Mutations in a minibinder against an actinomycete SDR oxidoreductase

The binder covered a patch of strands, neighbouring helices and connecting loops on its target, an SDR family NAD(P)-dependent oxidoreductase from Actinomycetes. This surface was largely hydrophobic, with several arginines. All structures and binding outcomes described here were computed, not measured.

Target sequence: MTTWLITGCSTGLGRALAQAVLARGDNAVVTARDVSKLQDLATEFPTTALAVALDVTEQSQIEAAMKEAEERFGAVDVLVNNAGYGYRAAIEEGDDGDVRALFDTNVFGPVAMIKAVLPAMRSRRSGAIVNISSIGARICPPGSGYYSATKTALEGPVRLVAEGTEASGNLRDSGGARCIPDGFCGAFADAICPGDPGLRRDGREASQGK

Starting 72-residue minibinder: MRPFDPLSIPPSPDDAADAPDFSPEEARSFVEAYETPDGKIVNTPPDLPTDERGARLIVLVVRRGLRARAAR

Predicted starting complex, target first:
Amino acid sequence: MTTWLITGCSTGLGRALAQAVLARGDNAVVTARDVSKLQDLATEFPTTALAVALDVTEQSQIEAAMKEAEERFGAVDVLVNNAGYGYRAAIEEGDDGDVRALFDTNVFGPVAMIKAVLPAMRSRRSGAIVNISSIGARICPPGSGYYSATKTALEGPVRLVAEGTEASGNLRDSGGARCIPDGFCGAFADAICPGDPGLRRDGREASQGK
Amino acid sequence: MRPFDPLSIPPSPDDAADAPDFSPEEARSFVEAYETPDGKIVNTPPDLPTDERGARLIVLVVRRGLRARAAR
Repeated sequence: MTTWLITGCSTGLGRALAQAVLARGDNAVVTARDVSKLQDLATEFPTTALAVALDVTEQSQIEAAMKEAEERFGAVDVLVNNAGYGYRAAIEEGDDGDVRALFDTNVFGPVAMIKAVLPAMRSRRSGAIVNISSIGARICPPGSGYYSATKTALEGPVRLVAEGTEASGNLRDSGGARCIPDGFCGAFADAICPGDPGLRRDGREASQGK
Repeated sequence: MRPFDPLSIPPSPDDAADAPDFSPEEARSFVEAYETPDGKIVNTPPDLPTDERGARLIVLVVRRGLRARAAR
């Protein structure tokens, strides 16, 4: 029995992943800023689903979510960093406040989540961290530089976790940098909204159909 | 940190529900995985499908990775 914690579960891939995990009989801590979006999952899977309100930019909410997850299931085996949003502006037109908020959600939030799960994963020498970068876009038009930077910062070959593999000593091939040599390997997403534009909001109004 | 190809791990009976709709080459294009002393890191590119197919691939990769580490 594996326990997953998934950020951004109200729609899209996060919700599809929560459903797949629960359908297999695993435990899922399903999270969103608006937990009301998750009540149907908690009702359908009352033993294995735990719905938790979580904004990854709020440290007190991270701590509360981890406490609830550990009290209910004992451990978090898998962290899925899926919460995030796209952003488009020419570099000189990017509002500093909006850019900082983008980095808070897309970079510092996931890093804080990793910091929250790592001590237990290190103690038991087991776990998985999944970093999702597929928020809607494949090839970005000009103006997606800030969003691309957030994905590079999170998805770079340098793990946000301490100690890499020690199997090869300190020799690291550039294989973990496959995205970096291309400079293009896919984090050029624009705004996330192919059917649900509320990803970067609390999601209260995201239920406007298409 | 060591590159890790979860799709080279032999399938098990538990994988059947998560069999991807992708060719092995396509599935590898959606996953970049690494093994660490503390577990696994899995990154996905931005073109991973955001529906059930993408979700099943993530479940497959993670479960194989956790299984392989437990067996080490």

The binder's second strand paired with the target's G127 to S133 segment, and its second helix lay against target W4, L13, A16 and L17. Each variant was compared with the parent sequence, meaning the best design up to that point.

I41T changed a second-strand isoleucine that only grazed target I129, N131 and V161. The mutation compromised predicted affinity. T41 made no lasting contact, the binder shifted, and its N43 lost a hydrogen bond to target N131. A larger, nonpolar side chain may have helped seat the strand.

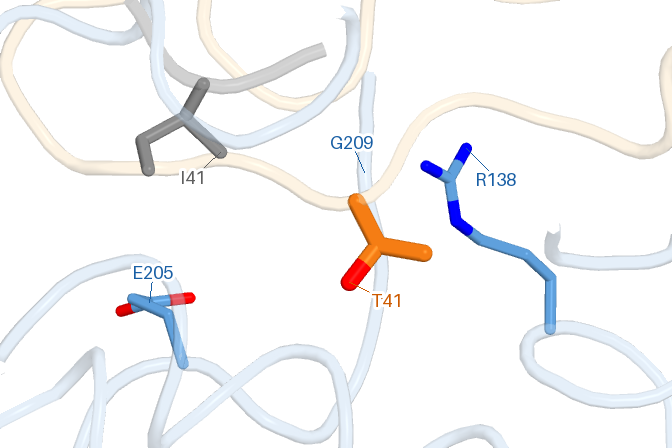
I41T, with the old binder laid onto the new pose, showing the old side chain in gray, the new in orange and target R138, E205 and G209 in blue. Only one of the repeated predictions is pictured each time, with dashes for its possible hydrogen bonds; the description keeps to bonds found in a majority of the models.

T44S removed a methyl group from a second-strand residue that hydrogen-bonded to the backbone of target N131 and S133. In predicted binding, this made the binder inferior to the parent sequence. S44 kept none of those bonds, the pose moved, and binder N43 again let go of target N131. Threonine's branched side chain favors an extended backbone, which probably supported the pairing.

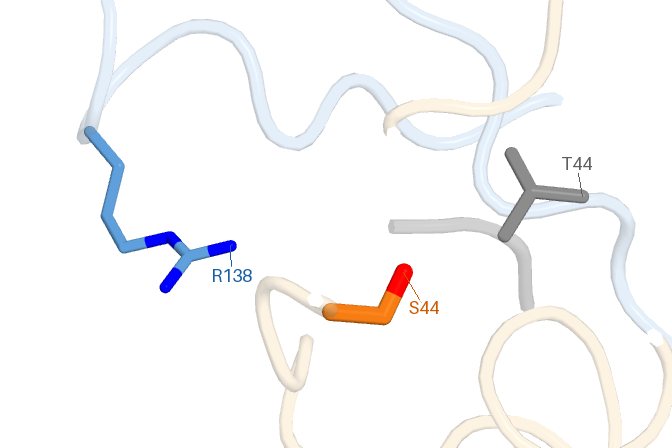
T44S near target R138, with the old binder laid onto the new pose.

E35K reversed the charge of a first-strand residue with no stable target contact. Modelled binding was impaired. K35 merely brushed target I180, while the binder moved and lost both the salt bridge from its D38 to target R122 and the bond from its N43 to target N131. The effect was presumably indirect.

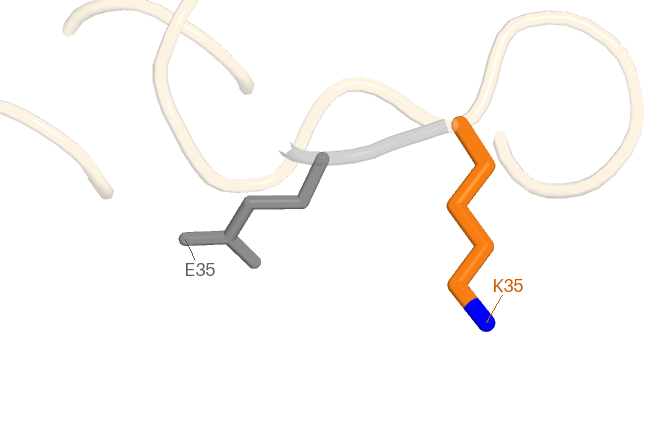
E35K, with the old binder laid onto the new pose and no target residue near enough to draw.

P45D replaced a loop proline just past the second strand, in light contact with target S133 and S134. The mutation greatly boosted predicted affinity and was carried forward. D45 formed a salt bridge with target R138, and binder T44 gained packing against target I132. Either the new charge or release from proline's rigid ring could have been responsible.

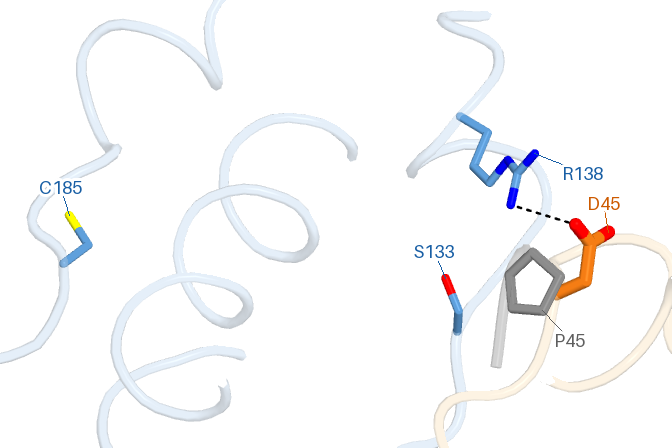
P45D with target S133, R138 and C185.

V42S altered a second-strand valine that paired with the backbone of target I129 and N131 and rested on V130. The variant was predicted to be far inferior to the parent sequence. S42 kept the backbone bonds but lost the V130 contact, the pose shifted, and binder K40 and T44 came away from target A128 and I132. Strand pairing apparently needed hydrophobic packing alongside it.

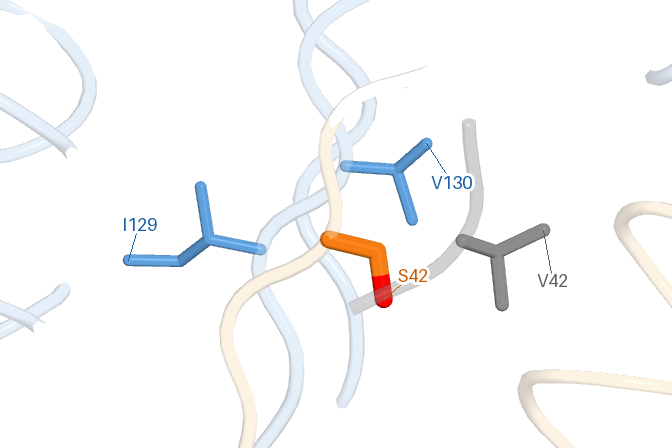
V42S with target I129 and V130.

L66W enlarged a second-helix leucine that sat against target G127. Computed binding was severely impaired. The variant could not be placed reliably, so its contacts were unknown, but tryptophan was plausibly too bulky to lie so near the target's backbone.

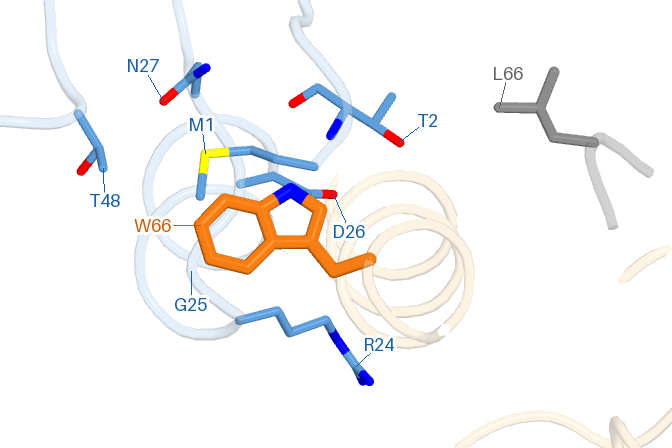
L66W laid onto the parent's pose, with target residues including R24, G25, D26 and N27.

V59P changed a second-helix valine that lightly touched target W4, L17, A20, V21 and R24. The mutation sharply reduced predicted affinity, and no dependable pose emerged. Proline lacks the amide hydrogen that helical bonding requires, so it likely distorted the helix.

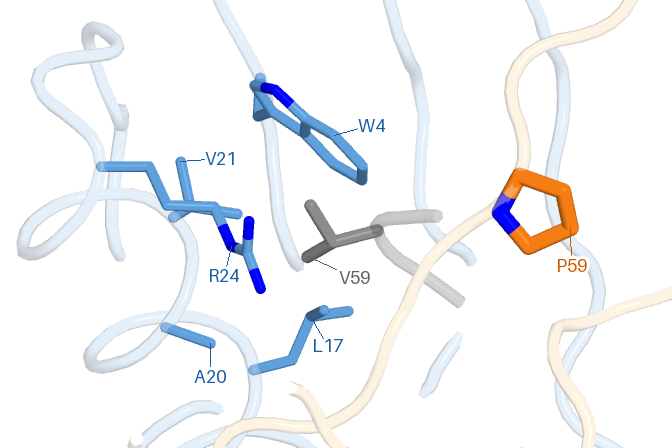
V59P laid onto the parent's pose, with target W4, L17, A20, V21 and R24.

E32Q neutralized a first-strand glutamate that formed a salt bridge with target R138. In predicted binding, the variant was superior to the parent sequence and replaced it. Q32 had no stable contact, binder D45 also lost its bridge to R138, and binder P46 left target S134 and I135. These losses did not explain the gain, though they suggested that bridges to R138 were dispensable.

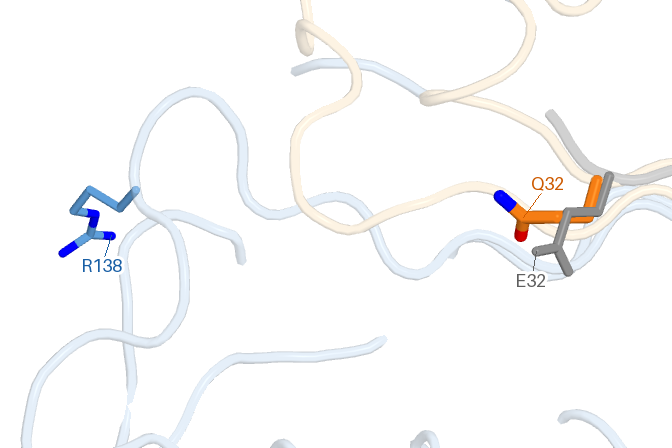
E32Q with target R138.

R69Y replaced a second-helix arginine that hydrogen-bonded to the backbone of target R125, close to that residue's like charge. Predicted binding was weakened. Y69 kept the bond and leaned on target R125 and S126, and binder P37 and P46 gained contacts too. The contacts therefore gave no clear reason for the decline.

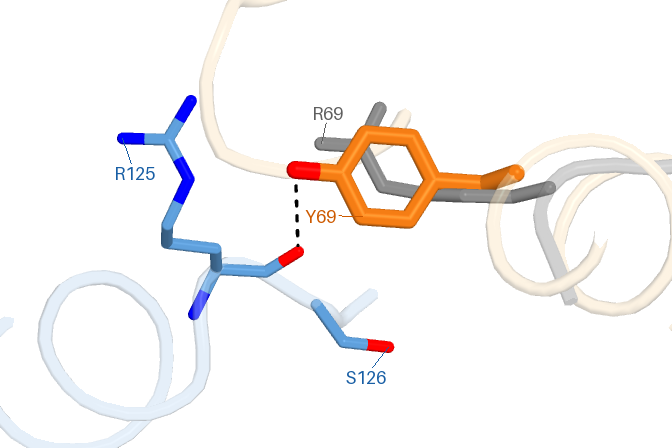
R69Y with target R125 and S126.

T50D put a charge on a binder loop residue that met target L13 through both backbone hydrogen bonding and packing. The mutation heavily compromised predicted affinity. With no trustworthy pose for the variant, the cause remained uncertain.

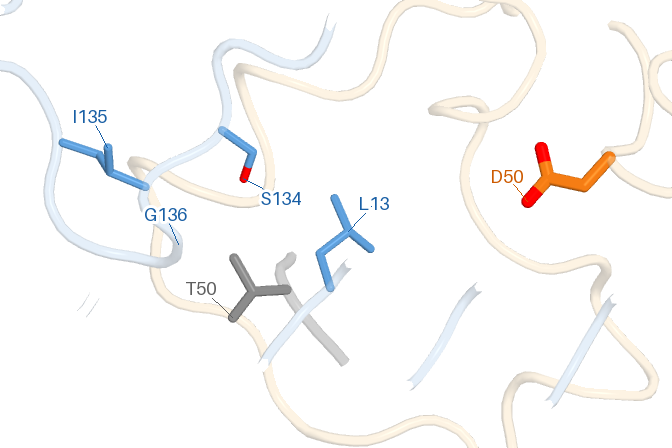
T50D laid onto the parent's pose, with target L13, S134, I135 and G136.

A55L enlarged a second-helix alanine nestled against target A16 and L17. The resulting binder was computed to be far inferior to the parent sequence. L55 additionally reached target L13, but binder T50 and I58 lost their backbone bond and packing with that residue, respectively. Leucine probably wedged apart a closely fitting surface.

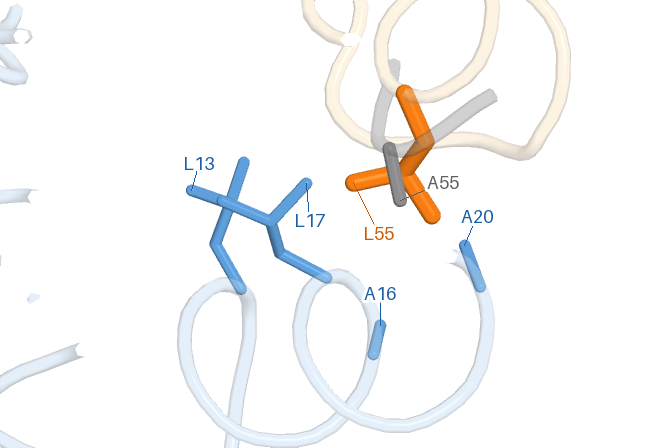
A55L with target L13, A16, L17 and A20.

K40I exchanged a second-strand lysine that paired with the backbone of target G127 and I129 and lay against A128. Predicted binding was improved, and the mutation joined the parent sequence. I40 kept the same contacts, and binder L66 now also reached target A128. A nonpolar, strand-favoring side chain likely suited this hydrophobic spot better.

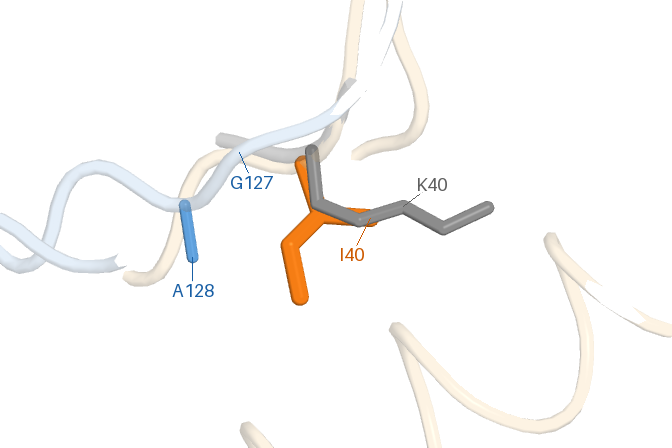
K40I with target G127 and A128.

I58Y placed an aromatic ring where a second-helix isoleucine had contacted target L13 and L17. The mutation greatly lowered expected affinity. Y58 lay against target V130 and I132 instead, and binder M1 lost touch with target R159. The ring presumably did not fit the space isoleucine had filled.

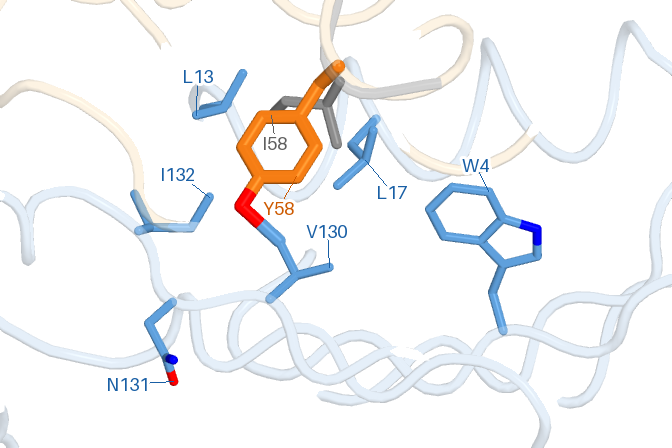
I58Y with target residues including L13, L17, V130 and I132.

T50D was then tried in the parent sequence carrying I40, where the loop threonine still bonded to and rested on target L13. In predicted binding, the variant was about on par with its parent and was not kept. D50 retained both contacts, although others lapsed, including the salt bridge from binder D18 to target R24. The contrast with the earlier T50D could have reflected the changed background or uncertainty in the predictions.

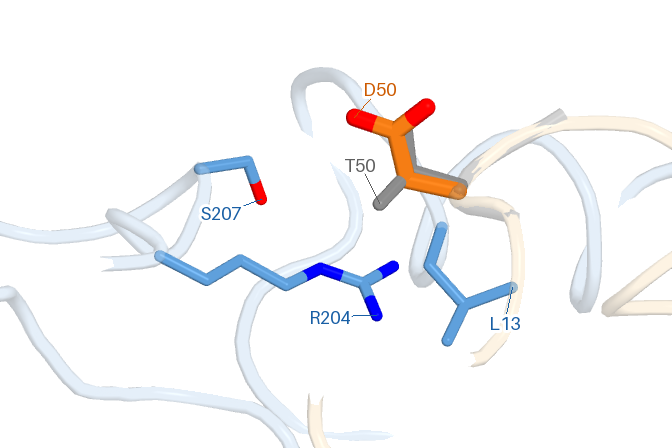
T50D with target L13, R204 and S207.

P46Q replaced a binder loop proline that rested on target S133. Modelled binding was roughly preserved, and the parent sequence stayed unchanged. Q46 hydrogen-bonded along the target backbone from I135 to R138, and binder D47 gained a salt bridge to R138. However, binder Q32, N43 and T44 lost interactions with target I135, S134 and S133, so gains and losses may have cancelled.

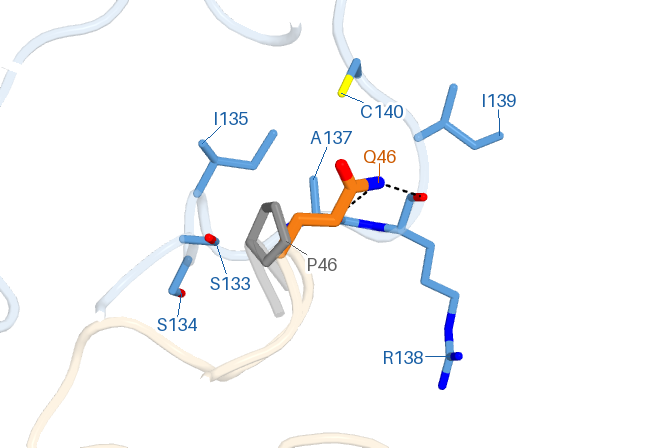
P46Q with target residues including S133, I135, A137 and R138.

The best design carried P45D, E32Q and K40I and was predicted to bind far better than the starting binder.

Final sequence: MRPFDPLSIPPSPDDAADAPDFSPEEARSFVQAYETPDGIIVNTDPDLPTDERGARLIVLVVRRGLRARAAR

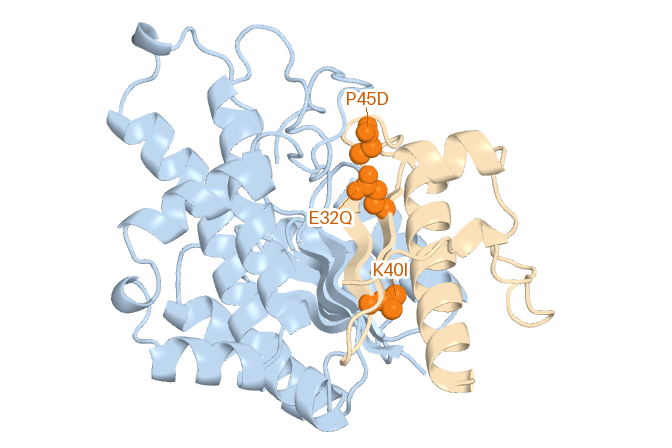
The final complex, with the target in pale blue, the binder in pale orange and the side chains changed by E32Q, K40I and P45D as orange spheres.

Overall, the predictions favored a binder that paired a strand with target G127 to S133 and backed that pairing with side-chain packing. The preferred residues there were all beta-branched: isoleucine at binder positions 40 and 41, valine at 42 and threonine at 44. Nearby, aspartate was favored over proline at 45 and glutamine over glutamate at 32, with no lasting need for a salt bridge to target R138. The binder's helix did best with a small A55 against target A16 and L17, and with aliphatic I58 and L66.

The predictions disfavored smaller polar residues in the binder's pairing strand, proline at 59, added bulk at 55, 58 or 66 and, for less clear reasons, lysine at 35 and tyrosine at 69. Aspartate at 50 was neutral at best, and extra contacts alone were no assurance of better predicted binding.